Q: The target is the DUF7674 domain-containing protein of Candidatus Methanoperedens nitroreducens: MIYCEIVNILLGRFPHYLASSEIEHCDFDLPHVVYANFGRYFNRIVSEANNPISNPEIVEICKFLDEMAVSEDKNVVDLLGAGFFEAVISDKKPTVEKSLKTLNALLHEDAKRVLKQVAE

The starting binder is an antibody Fv: VH: DVKLVESGGGLVKPGGSLKLSCAASGFTFSYYAMSWVRQTPEKRLEWVAIIFGDGDTKYYSDSVKGRFTISRDNAKNTLYLQMSSLKSEDTAMYYCTRPNFGGKYSFGMDYWGQGTSVTVSS VL: DIQMTQSPASLSASVGETVTITCRASGNIKNFLAWYQQKQGKSPQLLVYNANKLADGVPSRFSGSGSGTQYSLKINSLQPEDFGSYYCQHGGGFPLTFGGGTKLEIK

Modelled complex:
């Protein structure tokens, strides 16, 4: 993954996000804004899911986050932390707890390391 | 280099069917949404359909909804348009396009194929 | 749905002149707009993206501007290779919509 394509890759892979209310106010020029709103989208679909770890879209999002975490482009890894994970943890306590539980269950170690750095 | 090559156009009678193909190369196909745009004989450009990298999420213009099906085969780097119940208004040059939603080339279609011609006539 | 109204529909100009083509959106499109050039017998090519950014290889005599509902493409010091058709397009939502086009002809 490379930073200059990262917004286009996200929206090409998760079209339900492109159709979502979270993206209606998104500034597509700023990758951190797009990925912060993706974090809010993630929190919403996790909060609505009865069993998030078996939800196909949530599983695919976590696979995508794992791909970001192992990118050779440092700006992609920074976006994962400062964009997506910071938005996830900046919500109401019950929502954040459910999302962190889901992420810890589904992410591989490289992405979990980025998450731990943001959560501390 | 990014390359998009359409095929499958031709002459067809009203009510007929036709399947267009677009061979893509030079980029990671599964990471991008792909789109069909047509140009009418009056030279108007009309967006037809889009399919996202998951192969499942699709949007259609109202003029083709229910008659056309967009699909992709990510293993073959190929985009398709299955056209059914064709009308004379569907006569156009059909372009395979790569839309962007952010970053470089954002909110534009950065690559267009050369097009394949579809004529719907009695 | 966003409708794009492009004007003029046709334009005659001489080499060396400056021309301006406009697009009006039926609602605020937040610079989610592209301009295309189409030369006779060719497919469209991306000219301007994100309302005001030039695609690679586009001469600096082209410029895009605007905000909200009003957008313009300006061609300074018109060259012979600039004659053809121009289209604006809203790309930030569905349906994706094009302006009606502007045919630019040599006077």
């Amino acid at each position: 993954m490379i930073y200059c394509e990262i917004v286009n890759i996200l929206l090409g892979r998760f079209p339900h996000y492109l159709a979502s209310s979270e993206i209606e106010h998104c500034d597509f020029d700023l990758p951190h804004v797009v990925y912060a709103n993706f974090g809010r989208y993630f929190n919403r679909i996790v909060s609505e899911a009865n069993n998030p770890i078996s939800n196909p879209e949530i599983v695919e999002i976590c696979k995508f986050l794992d791909e970001m975490a192992v990118s050779e482009d440092k700006n992609v890894v920074d976006l994962l932390g400062a964009g997506f994970f910071e938005a996830v943890i900046s919500d109401k306590k019950p929502t954040v707890e459910k999302s962190l539980k889901t992420l810890n269950a589904l992410l591989h170690e490289d992405a979990k390391r980025v998450l731990k750095q943001v959560a501390e | 280099d990014v390359k998009l090559v359409e095929s499958g156009g031709g002459l067809v009678k009203p009510g007929g069917s036709l399947k267009l193909s677009c061979a893509a190369s030079g980029f990671t196909f599964s990471y991008y949404a792909m789109s069909w745009v047509r140009q009418t004989p009056e030279k108007r450009l009309e967006w037809v359909a889009i399919i996202f990298g998951d192969g499942d999420t699709k949007y259609y213009s109202d003029s083709v909804k229910g008659r056309f099906t967009i699909s992709r085969d990510n293993a073959k780097n190929t985009l398709y348009l299955q056209m059914s119940s064709l009308k004379s208004e569907d006569t156009a040059m059909y372009y395979c396009t790569r839309p962007n939603f952010g970053g470089k080339y954002s909110f534009g279609m950065d690559y267009w194929g050369q097009g394949t011609s579809v004529t719907v006539s009695s | 749905d966003i409708q794009m109204t492009q004007s003029p529909a046709s334009l005659s100009a001489s080499v060396g002149e400056t021309v301006t083509i406009t697009c009006r959106a039926s609602g605020n499109i937040k610079n989610f707009l592209a301009w295309y050039q189409q030369k006779q017998g060719k497919s469209p090519q991306l000219l301007v993206y994100n309302a005001n950014k030039l695609a690679d290889g586009v001469p600096s005599r082209f410029s895009g501007s605007g905000s909200g509902t009003q957008y313009s493409l300006k061609i300074n010091s018109l060259q012979p290779e600039d004659f053809g058709s121009y289209y604006c397009q809203h790309g930030g939502g569905f349906p994706l919509t094009f302006g009606g086009g502007t045919k630019l002809e040599i006077k």

Where do they meet?

A: On a mostly helical surface spanning target C4 to I23, with F28 and D29 in a loop and M1, F64 and E67 nearby. H: and L: mark the binder's heavy and light chains, each numbered sequentially; unprefixed residues are the target's. All structures and effects here are computed, not measured.

Q: What do H:Y31→R and L:K30→S do to binding?

A: Predicted binding becomes much weaker, and the parent sequence stays. H:Y31, in CDR-H1, rests against I9, while L:K30 has no lasting contact. The mutant cannot be placed reliably. Arginine may suit that hydrophobic neighbour poorly, though the substitutions are not tested separately.

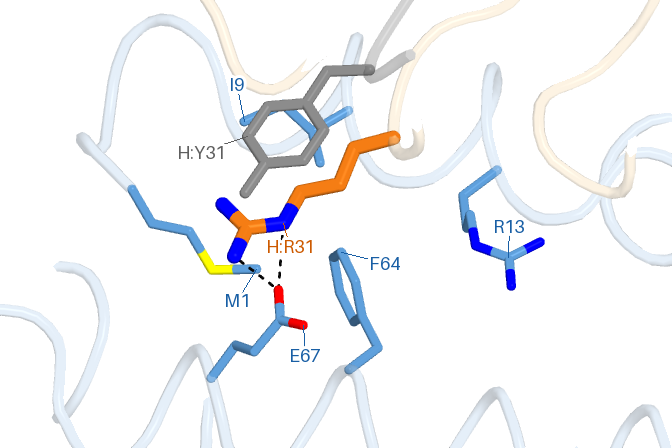
H:Y31→R near M1, I9, R13, F64 and E67, with the old side chain gray, the new one orange and target residues blue. Each close-up shows one of several predicted models, with close polar atoms joined by dashes; some don't hold up in repeat predictions, and the text doesn't count them.

Q: Do H:T57→S and L:P95→F weaken or strengthen the grip?

A: They strengthen it in the prediction, and this mutant becomes the parent sequence. Serine in CDR-H2 meets P15 just as threonine does. Neither residue at L:95 holds a target contact, but neighbouring L:F94 now reaches A19, so replacing the proline may let CDR-L3 settle differently.

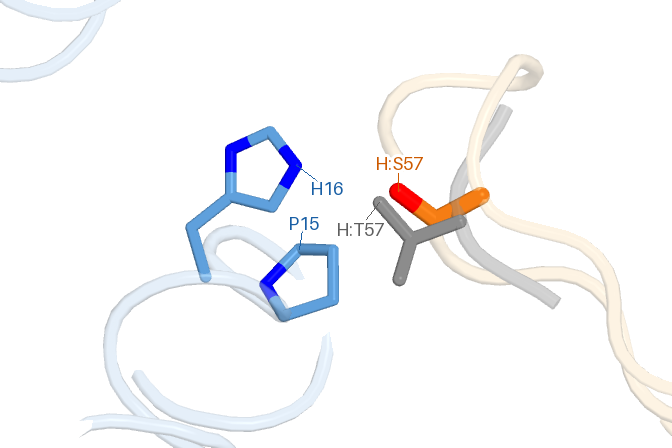
H:T57→S beside P15 and H16.

Q: With H:S30→R and H:F107→K, would the binder hold on more firmly?

A: No, far less firmly by prediction, so both are dropped. H:S30 only grazes R13, whereas H:F107 in CDR-H3 lies against F28. No dependable complex emerges, and losing that aromatic pairing is a plausible cause.

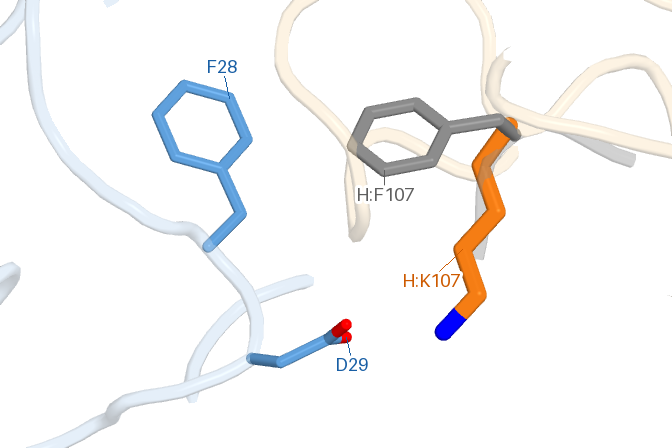
H:F107→K with F28 and D29.

Q: Is complex formation favoured by H:G103→P, H:Y105→I and H:F107→K?

A: It is predicted to be strongly disfavoured, and the parent sequence stands. Within CDR-H3, H:G103 brushes C4, V7 and F28, and H:Y105 has no persistent partner. The mutant's placement is uncertain. Besides removing the ring that meets F28, it introduces a proline that could restrict the loop.

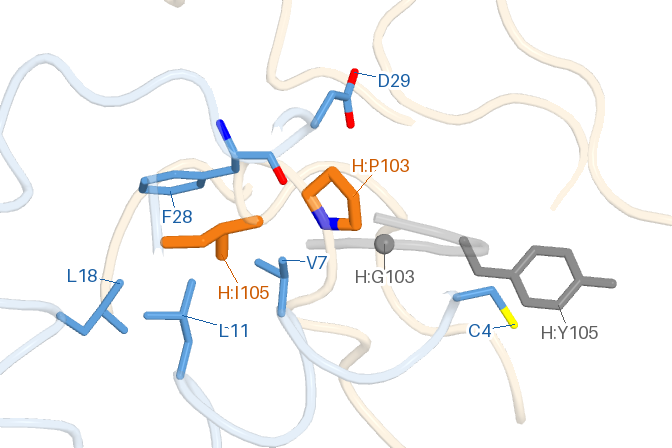
H:G103→P and H:Y105→I, overlaid on the parent's pose, with C4, V7, L11, L18, F28 and D29.

Q: What follows from H:Y31→G, H:S57→R and L:K30→Y?

A: Modelled binding becomes much weaker, and none is kept. In this parent sequence, H:Y31 touches M1 and I9 and hydrogen-bonds to E67, H:S57 meets P15, and L:K30 skims E24 and H25. No trustworthy arrangement is found. Glycine cannot supply tyrosine's side-chain contacts, though the other substitutions may also hurt.

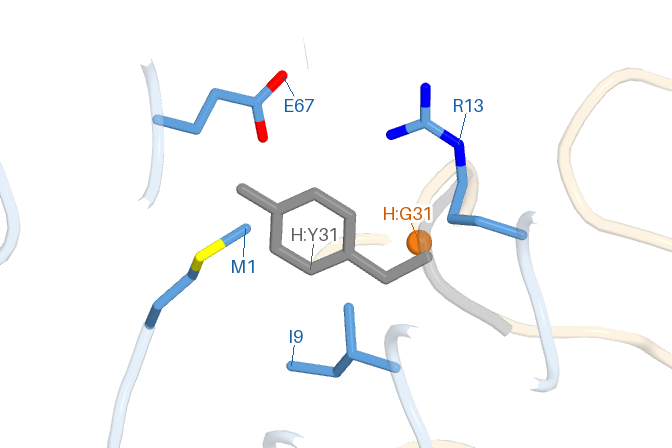
H:Y31→G, overlaid on the parent's pose, with M1, I9, R13 and E67.

Q: Do H:G103→P and H:F107→K alone tighten or loosen the grip?

A: They loosen the predicted grip greatly and are discarded. Again the binder has no clear position, even with H:Y105 intact. Lysine replacing the ring beside F28 is common to all the H:107 mutants so far, which makes it a suspect without clearing the proline.

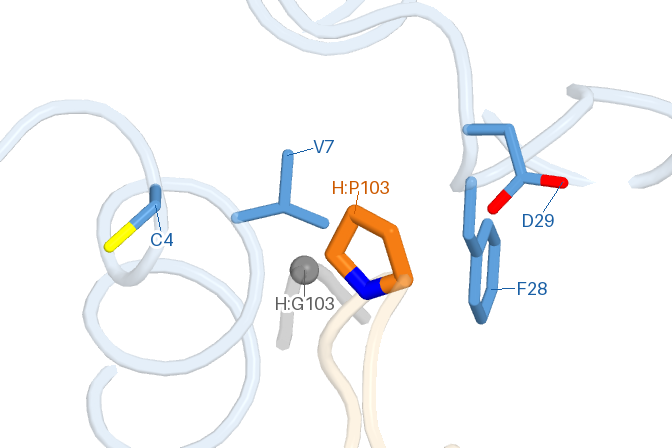
H:G103→P among C4, V7, F28 and D29.

Q: Would H:Y31→F with L:F94→I give a firmer hold?

A: No, a far looser one is expected, so the parent sequence remains. H:F31 keeps I9 but loses M1 and, lacking a hydroxyl, the hydrogen bond to E67. L:I94 touches P15 instead of L18 and A19. Both substitutions preserve hydrophobic character, yet either could be costly.

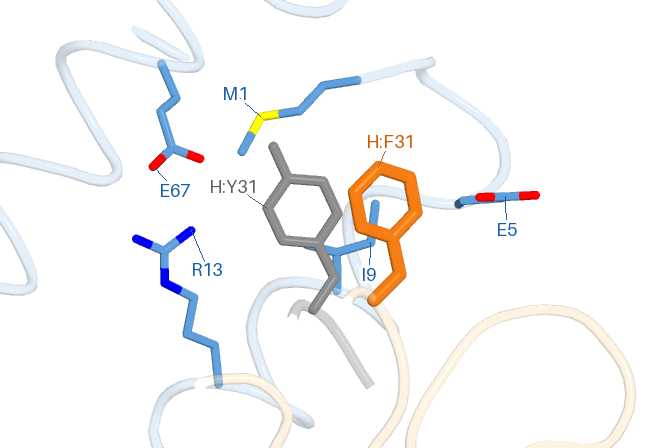
H:Y31→F facing M1, E5, I9, R13 and E67.

Q: Do H:S57→T, H:F101→I and L:G93→K favour or disfavour the complex?

A: They strongly favour it in the model, giving a new parent sequence. The restored H:T57 still meets P15. H:I101 preserves phenylalanine's backbone hydrogen bond to N8 and its packing against L11 and L18, so a ring seems unnecessary there.

Where glycine had no stable contact, L:K93 lies along L18 and hydrogen-bonds to its backbone, a fitting use of a long chain with a polar tip. H:Y31 also gains F64 and a backbone hydrogen bond with R13. No single substitution can take the credit.

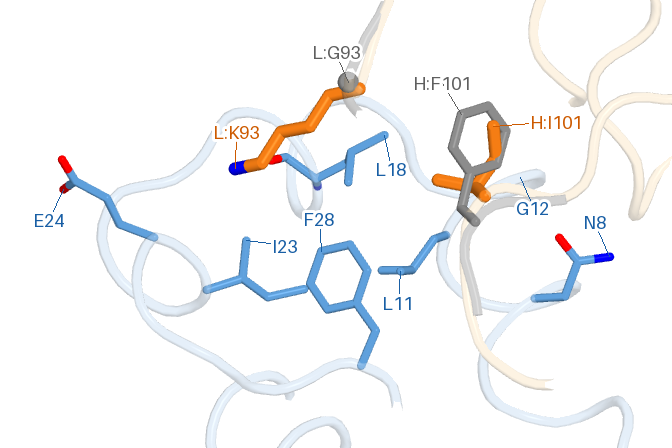
H:F101→I and L:G93→K with N8, L11, G12, L18, I23, E24 and F28.

Q: How do H:Y31→L and H:G103→N affect binding?

A: Computed binding becomes much weaker, and neither carries forward. Leucine keeps I9 and F64 but gives up M1 and the backbone bond with R13. H:N103 loses glycine's light contacts. Although H:K104 now reaches F28, H:F107 leaves it, and the hydrogen bonds from H:N100 to N8 and L:K93 to L18 disappear, suggesting a wider shift.

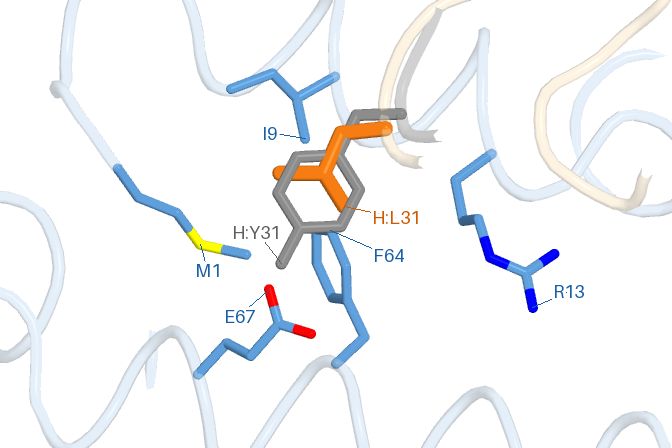
H:Y31→L beside M1, I9, R13, F64 and E67.

Q: Is the grip stronger or weaker with H:A33→P and H:D54→Y?

A: Much weaker, the prediction says, leaving the parent sequence unchanged. H:P33 presses on G12, which alanine only grazes. H:Y54 trades aspartate's contact with P15 for packing and a hydrogen bond with R13. Meanwhile H:Y31 loses F64 and its backbone bond with R13, and H:Y32 loses I9. The new contacts apparently come at the expense of CDR-H1's fit.

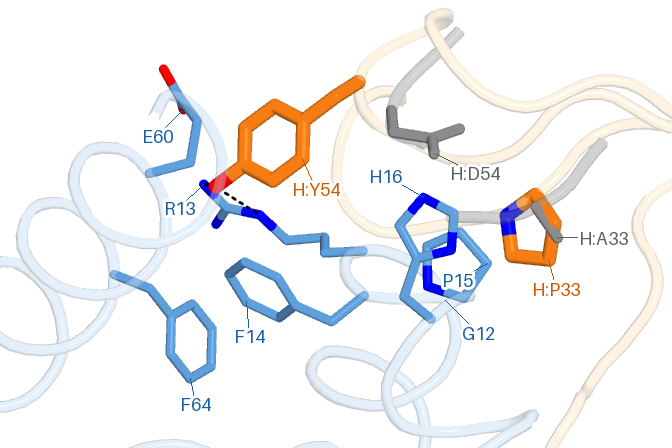
H:D54→Y and H:A33→P with G12, R13, F14, P15, H16, E60 and F64.

Q: Would the binder hold more tightly with H:Y31→F, H:G53→Y and H:K104→Y?

A: No, it is predicted to hold far less tightly, and all are set aside. The parent sequence has H:Y31 among M1, I9 and F64, H:G53 bonded backbone to backbone with G12, and H:K104 just brushing C4. The mutant yields no convincing complex. A ring at H:53 might crowd that close approach, but its effect is not isolated.

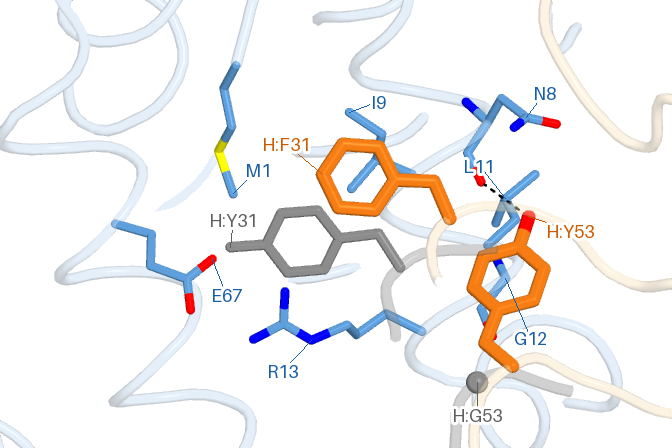
H:Y31→F and H:G53→Y with M1, N8, I9, L11, G12, R13 and E67.

Q: Is complex formation helped or hindered by H:S30→R, L:N52→S and L:L96→A?

A: It is helped in the prediction, and this becomes the parent sequence. Where serine only grazes R13, H:R30 forms a salt bridge with E67, and H:Y31 now packs against E67 too. Neither light-chain position holds a target contact before or after, so the charge pair is the likeliest explanation. It also suggests that H:F107→K was the trouble in the earlier H:S30→R mutant, although the parent sequence differs.

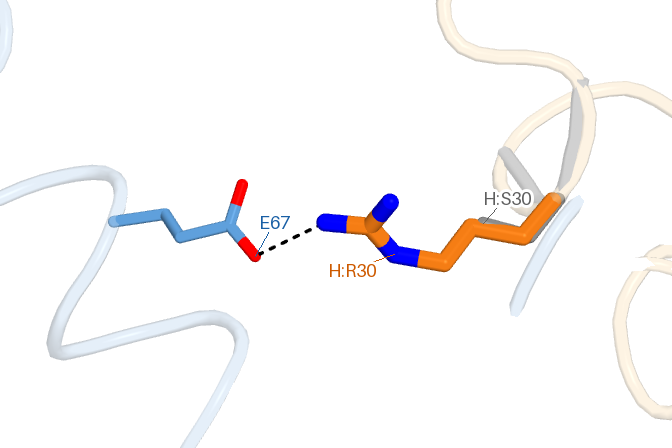
H:S30→R and the target's E67.

Q: What is the consequence of H:Y31→N and H:T57→Q?

A: Predicted binding becomes much weaker, so neither stays. Asparagine retains I9 and hydrogen-bonds to R13, but lacks tyrosine's contacts with M1, F64 and E67. H:Q57 keeps P15 and adds a hydrogen bond to H16. H:R30 ends up near R13, where the like charges may repel.

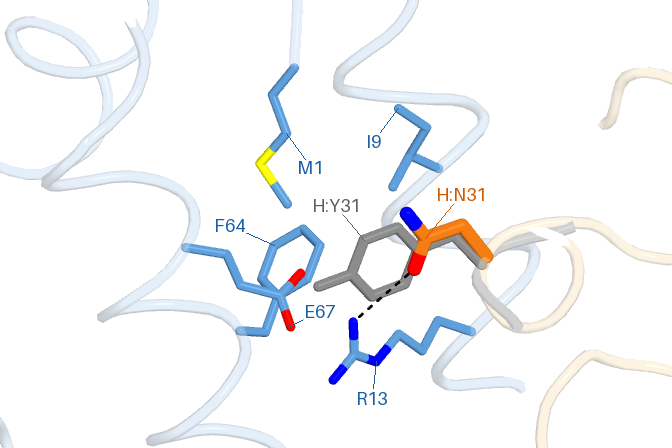
H:Y31→N with M1, I9, R13, F64 and E67.

Q: Do H:Y31→M, H:G53→T and H:F107→R strengthen or weaken the grip?

A: They greatly weaken the modelled grip, and the parent sequence is retained. Methionine only skims I9 and E67. H:T53 keeps the backbone bond with G12 and adds another hydrogen bond there, while H:R107 still lies against F28. H:G103 gains a backbone bond with F28, and L:N50 and L:K53 engage D29. However, the H:R30 salt bridge goes, as do the contacts of H:Y32 with I9 and H:D54 with P15. Gains at the target's loop apparently cannot offset losses along its helices.

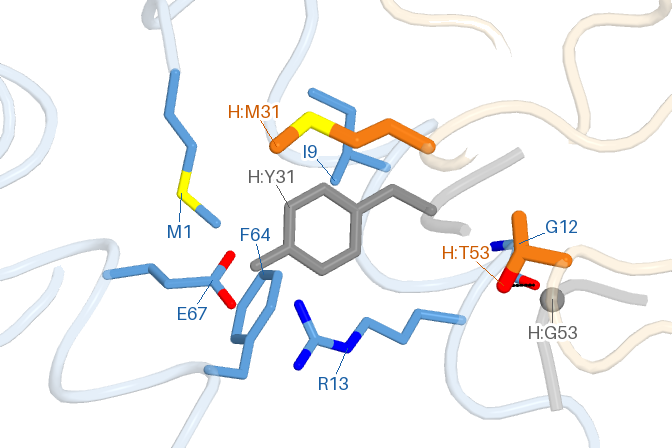
H:Y31→M and H:G53→T with M1, I9, G12, R13, F64 and E67.

Q: Which design is best overall?

A: The one carrying H:S30→R, H:F101→I, L:N52→S, L:G93→K, L:P95→F and L:L96→A. Its interface is modelled with confidence, and its predicted binding is far better than at the start.

Its sequence is: VH: DVKLVESGGGLVKPGGSLKLSCAASGFTFRYYAMSWVRQTPEKRLEWVAIIFGDGDTKYYSDSVKGRFTISRDNAKNTLYLQMSSLKSEDTAMYYCTRPNIGGKYSFGMDYWGQGTSVTVSS VL: DIQMTQSPASLSASVGETVTITCRASGNIKNFLAWYQQKQGKSPQLLVYNASKLADGVPSRFSGSGSGTQYSLKINSLQPEDFGSYYCQHGGKFFATFGGGTKLEIK

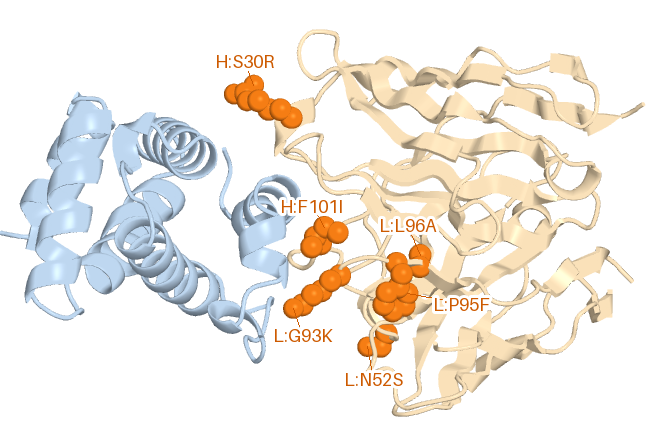
The whole final complex, with the target pale blue, the binder pale orange and side chains that differ from the start as orange spheres.

Q: What does this target want from a binder?

A: The predictions favour tyrosine at H:31, whose ring sits among M1, I9, R13 and F64 while it hydrogen-bonds to E67. Every mutant replacing it fares far worse, though each carries other substitutions. Beside it, they favour arginine at H:30 for E67's charge and tyrosine at H:32 for E5 and I9.

The hydrophobic stretch of L11, P15, L18 and A19 suits nonpolar side chains: H:F52, H:I101 and L:F94. Hydrogen bonds come from H:N100 to N8, H:G53 to G12 and L:K93 to the L18 backbone. Threonine or serine serves at H:57, and phenylalanine at H:107 partners F28.

The predictions argue against lysine at H:107, against replacing the glycines at H:53 and H:103, and against pairing H:P33 with H:Y54, though all appear only in combination. Above all, they disfavour new contacts that come at the cost of CDR-H1's fit.